The starting design was a helical minibinder of 72 residues, modelled against an antioxidant protein of the AhpC/TSA family from Bacteroides. All structures were computational predictions, and effects on binding were inferred from how the modelled interfaces scored, not from measurement.

Target sequence: MGKKKDEEEQRRHMQQEKFIDIELITPEGERKWLSEYVGHSKFLFIDFWASWCGPCIADIPKIKQVYEKYKDKGLEVLSISMDYSNKSWAIAMDKVDMPWRQFVLPANSKAAELYAFEGIPHGILIDQDGKIVQASVTGFFLNIILEALLKGE

Starting design: MSIKEELRKEIRKFLKTDELDYKKFYELAVEFFKELGIKEPKKQAEEFIKIQKENSLSTRKRHMRQFLLLAN

Here is the predicted structure of the unmutated complex.
């Protein structure tokens, strides 16, 4: 009960703060930082997922619909996998058709601790100034939030 | 009590009791989406409810916690 309360409070606090920089690995094995991708679009949606996460995979078609709707209106998307196996990650990427940048977390990543999430799916919407607009966002809510923020565009 | 406050109250009740008053929730969700300027608020509320009815209790709770954050 108290742990659940603390987690919800942390998520609310996170919504009022800047993103937290984290190290990412490309499919080619190159190390990058999340900050390299922040500030280049009006909004950046970050999808934390894994090949073994059924609910994550089930949400991706909706994320894709939202991406296609808003990619020319200032939305960028990137997916960050929590897979330990590059083979499983590669197979899942081939099957799921995610036409945006893909990354995997380094083995010792603190991303889940830093962003205060215990499970996936977990999505984060970031604005052009690096402020977290909303944490814990799925494809349905991403659609709602973007429609509200981009009304008339 | 605002639409946001009423909506949050219904969501918290669901999270505690595992039961949702779908009619009341629908009506509140429609009004909330209208306040956000959503073009088809009834359609979006209907879609959300359809998603909940197609998912496990644990997934429904996760979706409702996300809704709670949106209505903050």
């Amino acid at each position: 009960m108290g742990k659940k309360k603390d987690e919800e409070e942390q998520r609310r606090h996170m919504q009022q703060e800047k993103f937290i920089d984290i190290e990412l690995i490309t499919p080619e094995g190159e190390r990058k930082w999340l900050s390299e991708y922040v500030g280049h679009s009006k909004f950046l949606f970050i999808d934390f997922w894994a090949s073994w996460c059924g609910p994550c995979i089930a949400d991706i078609p909706k994320i894709k619909q939202v991406y296609e709707k808003y990619k020319d209106k200032g939305l960028e998307v990137l997916s960050i996998s929590m897979d330990y196996s590059n083979k499983s990650w590669a197979i899942a990427m081939d099957k799921v058709d995610m036409p945006w940048r893909q990354f995997v977390l380094p083995a010792n990543s603190k991303a889940a601790e830093l962003y205060a999430f215990e499970g996936i799916p977990h999505g984060i919407l970031i604005d052009q100034d690096g402020k977290i607009v909303q944490a814990s966002v799925t494809g349905f809510f991403l659609n709602i939030i973007l429609e509200a923020l981009l009304k008339g565009e | 009590m605002s639409i946001k406050e009423e909506l949050r109250k219904e969501i918290r009740k669901f999270l505690k009791t595992d039961e949702l008053d779908y009619k009341k929730f629908y009506e509140l969700a429609v009004e909330f989406f209208k306040e956000l300027g959503i073009k088809e608020p009834k359609k979006q509320a209907e879609e959300f409810i359809k998603i909940q009815k197609e998912n496990s209790l644990s997934t429904r709770k996760r979706h409702m916690r996300q809704f709670l954050l949106l209505a903050n």

The binder sat against a target helix bearing Phe140, Phe141, Ile144 and Ile145. This hydrophobic face was covered by Phe33 from the binder's second helix, Ile38 from the following loop, Gln44, Glu47, Phe48 and Ile51 from the third helix, and Gln66, Phe67 and Leu70 from the fourth. Around it, binder Glu47 formed a salt bridge with target Lys62, the backbone of binder Lys39 hydrogen-bonded to target Glu147, and binder Gln66 hydrogen-bonded to Thr138 in a target loop. Each step tested one mutation against the working design, the best found up to that point.

The first step, I51V in the third helix, was predicted to bind more weakly than the starting design. Ile51 had rested against target Phe140, whereas valine, one carbon smaller, made no stable contact with the target. The extra reach of isoleucine was probably needed to meet the ring.

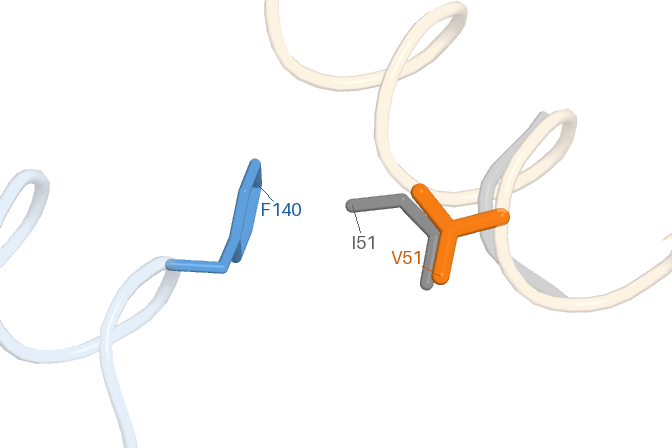
I51V beside target Phe140, with the old side chain in gray, the new one in orange and target residues in blue. Throughout, dashed lines are the polar contacts of just the one model drawn; the text goes by what most predictions agree on, which may be fewer bonds.

E47D, one turn earlier in the same helix, ranked lower. Glu47 had paired with target Lys62 and lain against Phe140. Aspartate kept the negative charge, but its shorter side chain lost the salt bridge and only grazed the ring. Charge alone was evidently not enough, and the mutation was dropped.

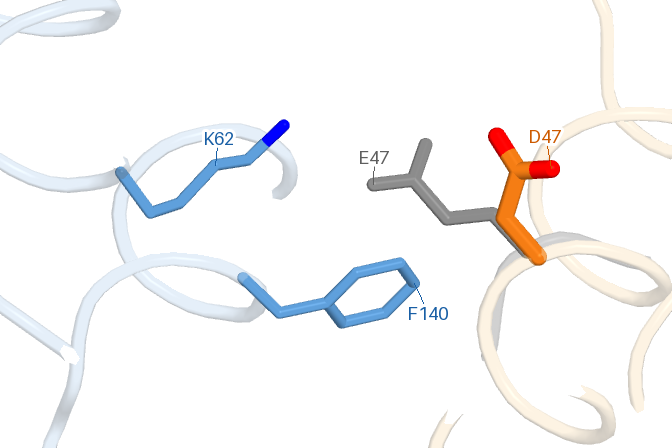
E47D with target Lys62 and Phe140.

With F48D, the modelled interface deteriorated sharply. Phe48, also in the third helix, had contacted both Phe140 and Phe141 of the target, and the aspartate variant could not be placed reliably. A small carboxylate is costly to bury and would cover little of these aromatic rings, which likely accounted for the loss.

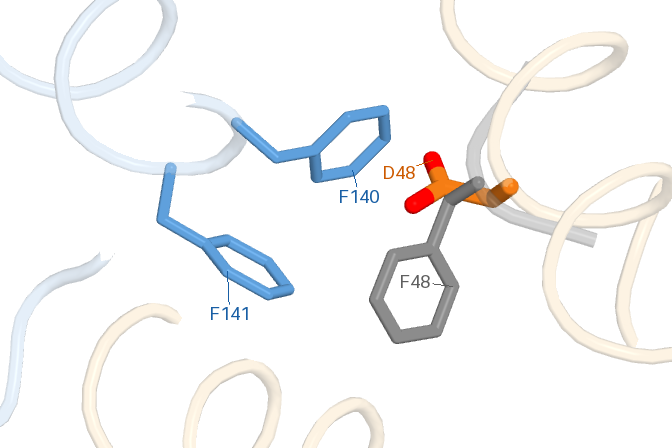
F48D with target Phe140 and Phe141.

F48K likewise scored far below the working design and gave no dependable binding mode. Lysine offers a longer hydrocarbon stretch than aspartate, but it is flexible and still ends in a charge. That both signs of charge fared badly suggested that the target's phenylalanine pair preferred an uncharged, ring-shaped partner.

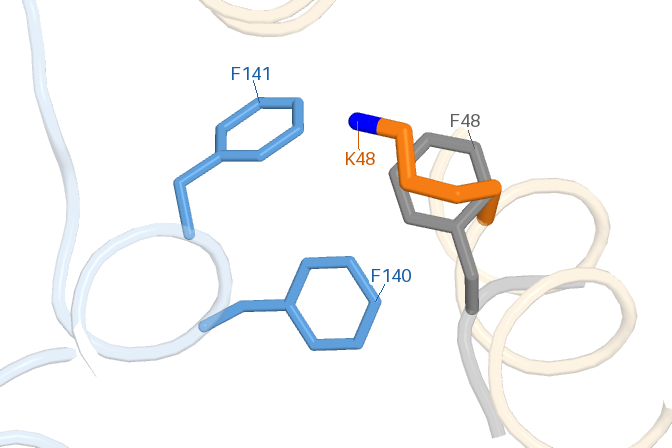
F48K with target Phe140 and Phe141.

N72Q, at the binder's C-terminus, was predicted to bind more tightly and entered the working design. Asn72 had made no persistent contact, while glutamine, longer by one methylene, just reached target Arg12. This may have extended the edge of the interface, although so light a contact explained the gain only in part.

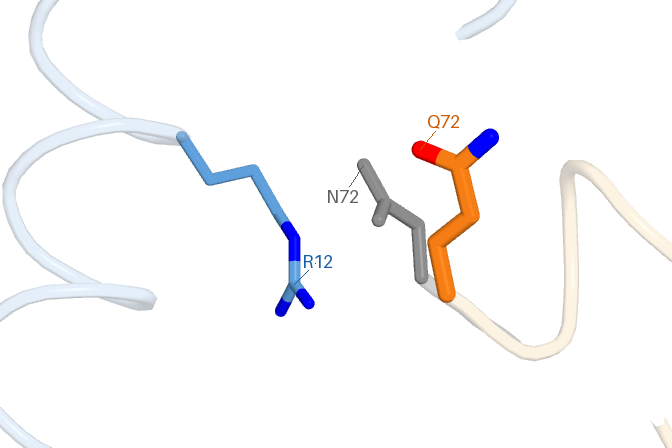
N72Q with target Arg12.

The modelled interface improved with H63Y in the fourth helix, and the mutation was kept. His63 had brushed target Thr138 and Phe141, and tyrosine added similarly light contacts with Asp59 and Phe140. Its larger ring plausibly covered more of the aromatic patch. Elsewhere, binder Gln66 gained a backbone hydrogen bond to target Gln134. The gain came despite binder Arg12 and Arg65 now lying near the like charges of target Arg12 and Lys4, respectively.

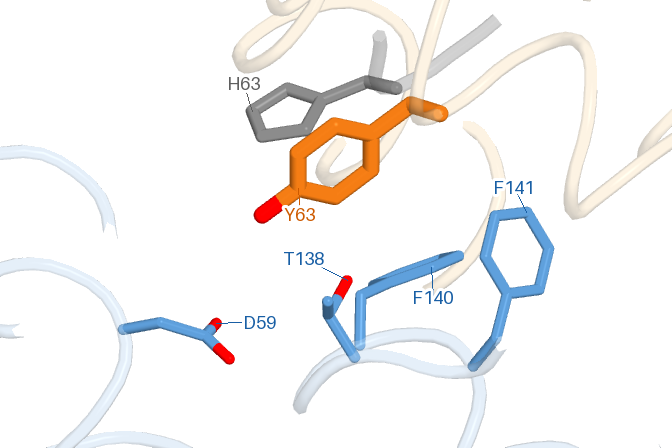
H63Y with target Asp59, Thr138, Phe140 and Phe141.

Q52M, in the third helix, left the ranking essentially unchanged and was not adopted. Neither glutamine nor methionine engaged the target consistently, so the added hydrophobicity apparently had nothing there to act on.

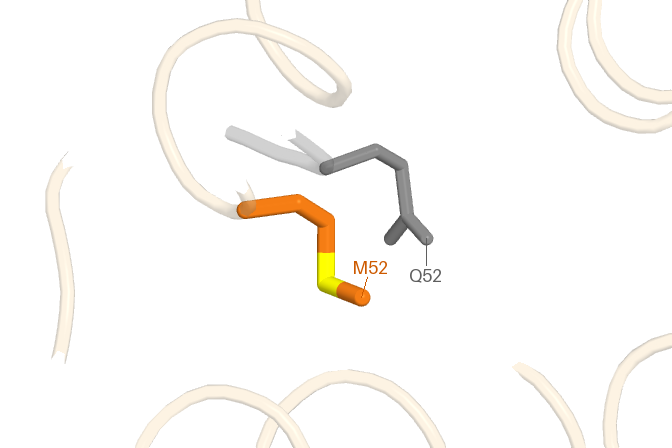
Q52M, with no target residue near enough to be drawn.

L70N, in the fourth helix, was predicted to bind much more weakly. Leu70 had lain against target Phe141 and Ile145, and asparagine retained only Phe141. Binder Tyr63 settled onto target Thr138, and binder Gln66 exchanged its backbone hydrogen bond with Gln134 for a bond to the backbone of Ser136, but these adjustments did not compensate. A polar amide was probably a poor match for this nonpolar site.

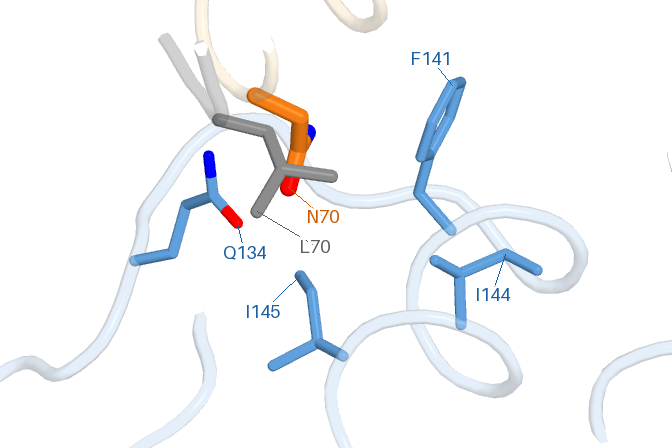
L70N with target Gln134, Phe141, Ile144 and Ile145.

L70P also ranked far lower. Proline lost both of leucine's partners and only skimmed target His13, and the binder shifted on the target. Binder Gln44, Arg62 and Tyr63 gained contacts with target Phe140, Gly119 and Thr138, respectively, while Gln72 left target Arg12. Proline cannot donate a backbone hydrogen bond, so it may have disturbed the helix as well as removing leucine's hydrophobic reach.

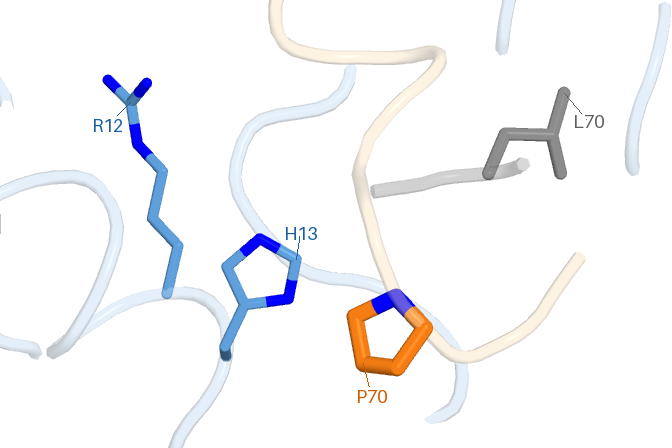
L70P with target Arg12 and His13, the earlier binder being superposed on the new pose.

E47W scored far below the working design. Tryptophan still met target Phe140 but could not form glutamate's salt bridge with Lys62. The contacts did not fully explain the size of the drop, though the bulky indole may have been hard to accommodate at this edge of the hydrophobic patch.

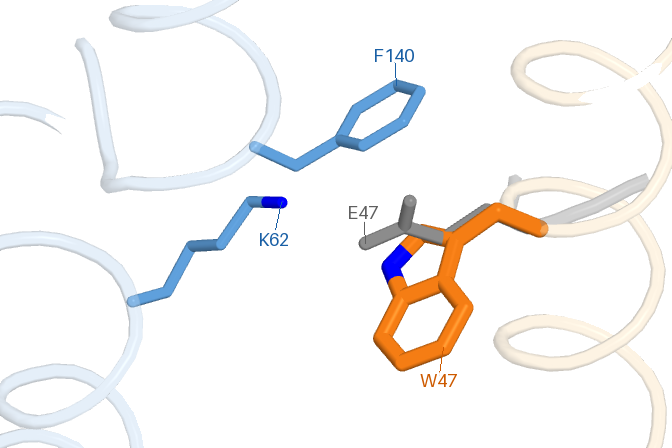
E47W with target Lys62 and Phe140.

L15I, in the first helix, made no appreciable difference to predicted binding and was not retained. Neither isomer held a contact with the target. Binder Arg12 no longer lay close to target Arg12, but separating these charges brought no evident benefit.

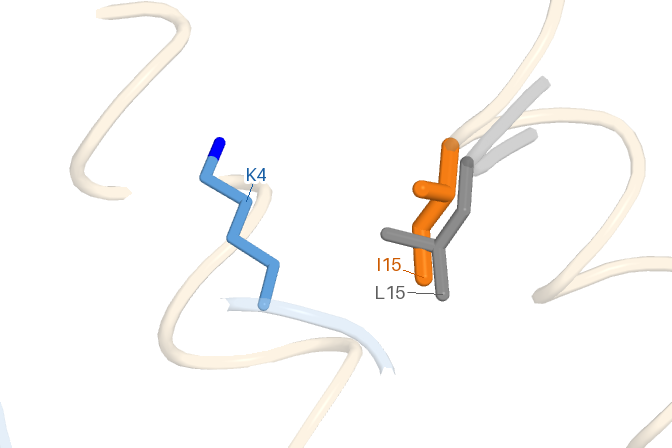
L15I with target Lys4.

F48Y ranked level with the working design, which kept phenylalanine. Tyrosine preserved the packing against target Phe140 and Phe141, although the backbone hydrogen bond from binder Gln66 to target Gln134 disappeared. Set beside the aspartate and lysine variants, this suggested that the aromatic ring was what mattered and that a hydroxyl on it was tolerated.

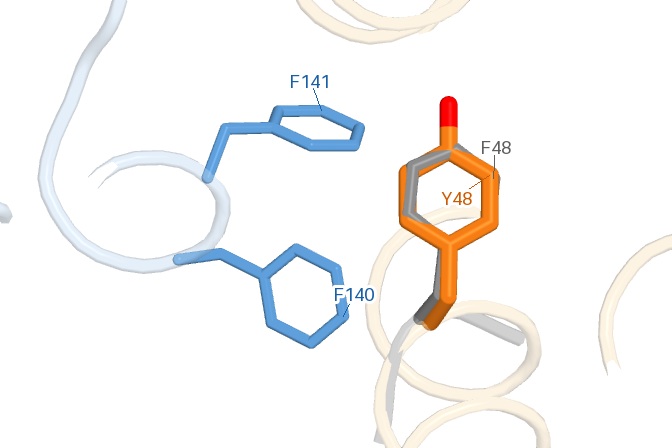
F48Y with target Phe140 and Phe141.

I38A, in the loop between the second and third helices, caused the modelled interface to deteriorate markedly. Ile38 had sat against target Ile144, Glu147 and Ala148, whereas alanine made only a glancing contact with Glu147. Backbone hydrogen bonds from binder Leu36 to target Lys151 and from binder Gln66 to target Gln134 were lost, and a new bond from binder Gln44 to Glu147 did not make up for them. Isoleucine therefore appeared to anchor the loop on the target helix.

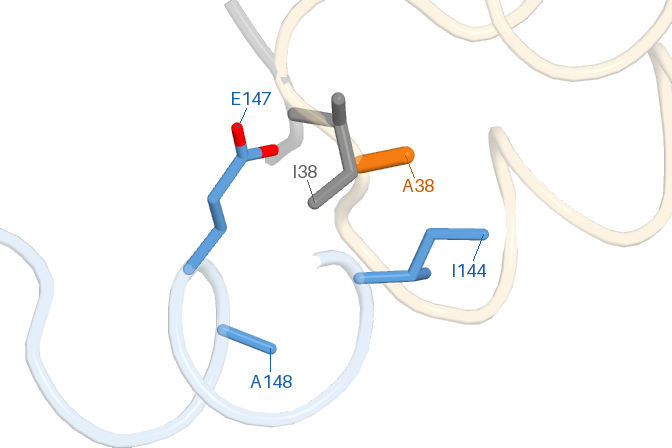
I38A with target Ile144, Glu147 and Ala148.

E47H scored about the same as the working design and was set aside. Histidine kept the contact with target Phe140 without the salt bridge to Lys62, so that ion pair appeared dispensable. Taken together, the variants at this position pointed to a medium-sized side chain able to lie on Phe140, with aspartate perhaps too short and tryptophan too large.

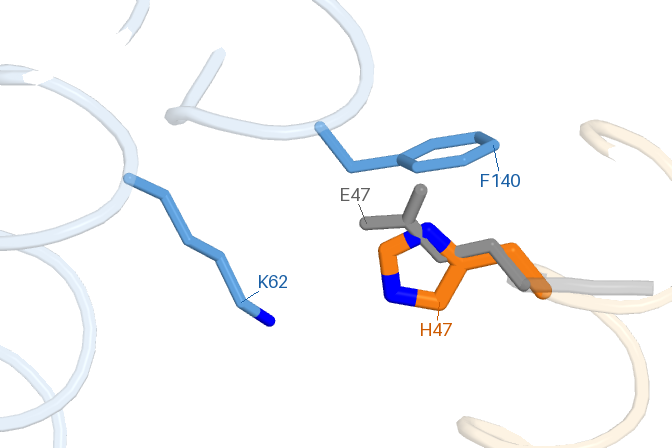
E47H with target Lys62 and Phe140.

I38Y was predicted to bind far more weakly. In place of isoleucine's packing on target Ile144, Glu147 and Ala148, no trustworthy arrangement of the complex emerged. Since both alanine and tyrosine had fared badly, the site seemed to call for a particular size and shape, with a long, rigid ring probably fitting poorly against the target helix.

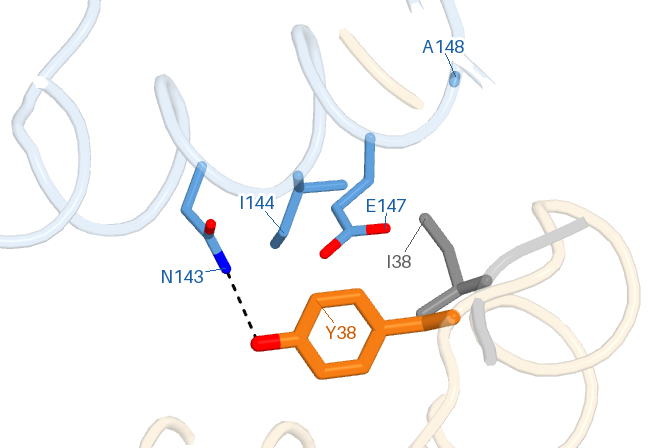
I38Y with target Asn143, Ile144, Glu147 and Ala148.

Predicted binding held steady with R12M in the binder's first helix, and arginine stayed in the working design. Methionine removed the positive charge that had lain near target Arg12 but formed no lasting contact of its own. Binder Arg8 then came near the same target residue, so one repulsion may simply have replaced another.

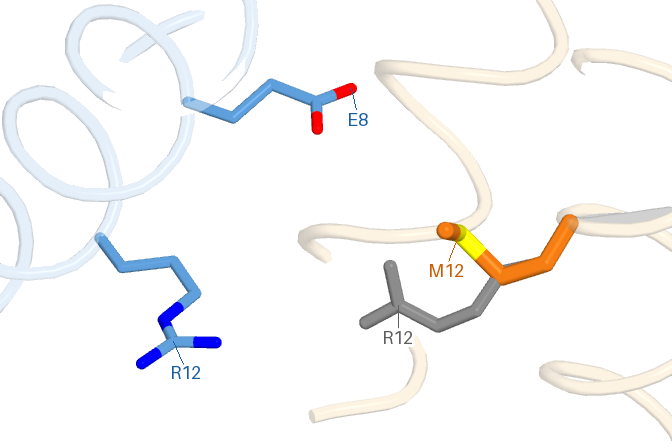
R12M in the binder, with target Glu8 and Arg12.

Q66E, in the fourth helix, ranked higher and was carried forward. Like glutamine, glutamate lay along target Ser136, Val137, Thr138 and Phe141 and hydrogen-bonded to both the side chain and the backbone of Thr138. The backbone bond to Gln134 was lost, but binder Arg62 gained a hydrogen bond to Thr138. A carboxylate is a strong acceptor, and it may have both gripped the threonine better and helped to orient Arg62, one helical turn away.

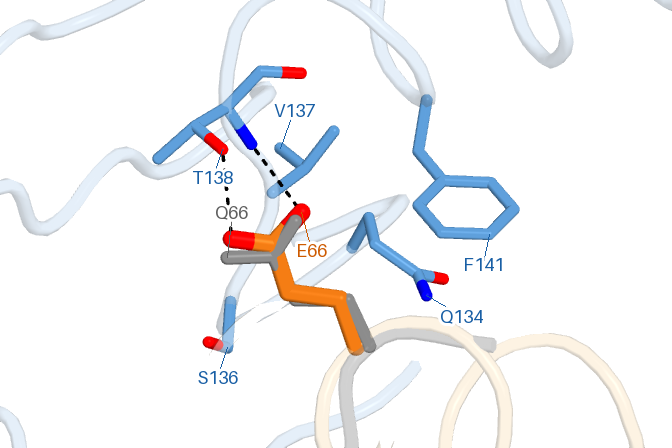
Q66E with target Gln134, Ser136, Val137, Thr138 and Phe141.

L70Q scored far below the new working design. Glutamine reached both target Phe141 and Ile145, as leucine had, yet neighboring interactions gave way: binder Arg62 lost its hydrogen bond to Thr138, Tyr63 its packing on Phe141 and Glu66 its contact with Ser136. Together with L70N, this implied that reaching the site was insufficient and that the side chain also needed to be nonpolar.

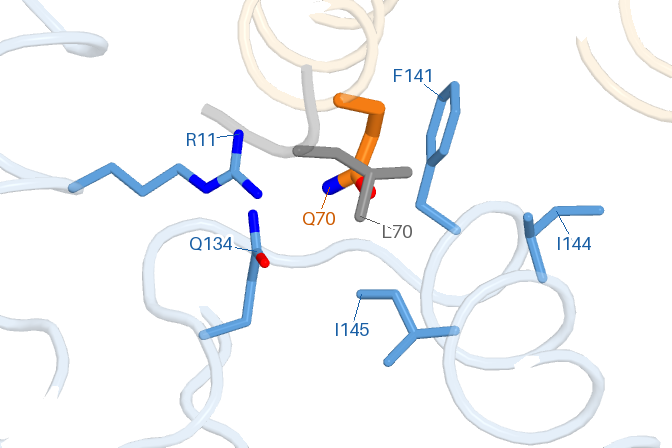
L70Q with target Arg11, Gln134, Phe141, Ile144 and Ile145.

With E66K, the modelled interface deteriorated severely. Lysine hydrogen-bonded to target Ser136 and still touched Thr138 and Phe141, but it lost the contact with Val137 and glutamate's hydrogen bonds to Thr138. Binder Arg62 also released Thr138, and Tyr63 left Phe141. Glutamine and glutamate can both accept hydrogen bonds through their side chains, whereas lysine can only donate, which probably explained the difference.

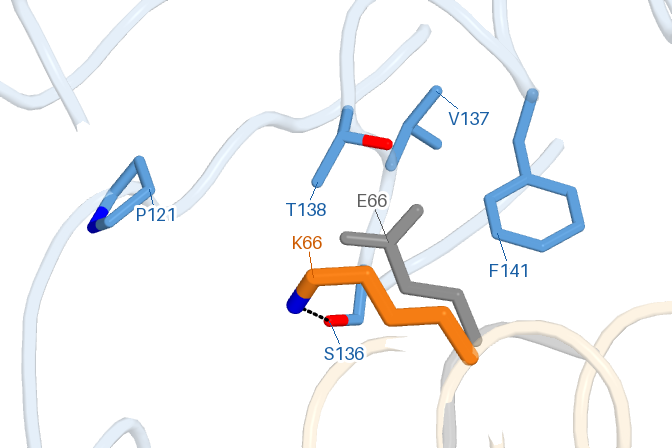
E66K with target Pro121, Ser136, Val137, Thr138 and Phe141.

The best design overall carried H63Y, Q66E and N72Q. It ranked far higher than the starting design, and its interface was predicted with confidence.

Final design: MSIKEELRKEIRKFLKTDELDYKKFYELAVEFFKELGIKEPKKQAEEFIKIQKENSLSTRKRYMREFLLLAQ

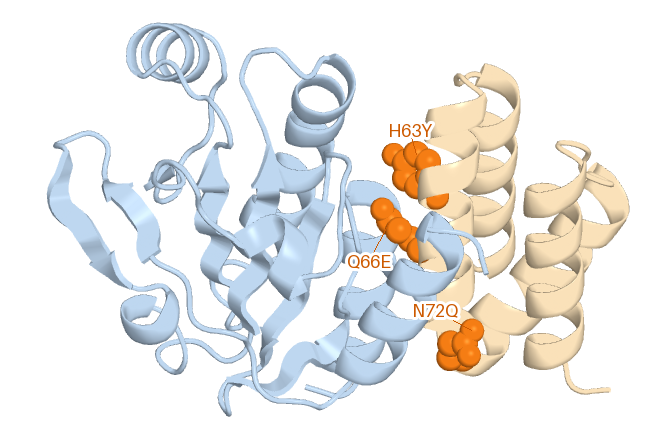
The final complex, with the target in pale blue, the binder in pale orange and the side chains that differ from the start as orange spheres.

The predictions favored a binder that covered target Phe140, Phe141, Ile144 and Ile145 with well-fitted hydrophobic side chains. On the binder, this meant phenylalanine or tyrosine at position 48, leucine at 70, and isoleucine at 38 and 51, supported by Phe33 and Phe67, which were not varied. At the target's Thr138 loop, the models preferred a hydrogen-bond acceptor at binder position 66, glutamate above glutamine, with Arg62 alongside. Tyrosine at 63 and glutamine at 72 were favored at the margins. Position 47 suited a medium-sized residue resting on Phe140, and the final model had no salt bridge there.

The predictions disfavored charge at binder position 48, polar amides or proline at 70, lysine at 66, valine at 51, aspartate or tryptophan at 47, and a much smaller or larger side chain at 38. The mutations tried at positions 12, 15 and 52, away from the hydrophobic center, offered no predicted gain.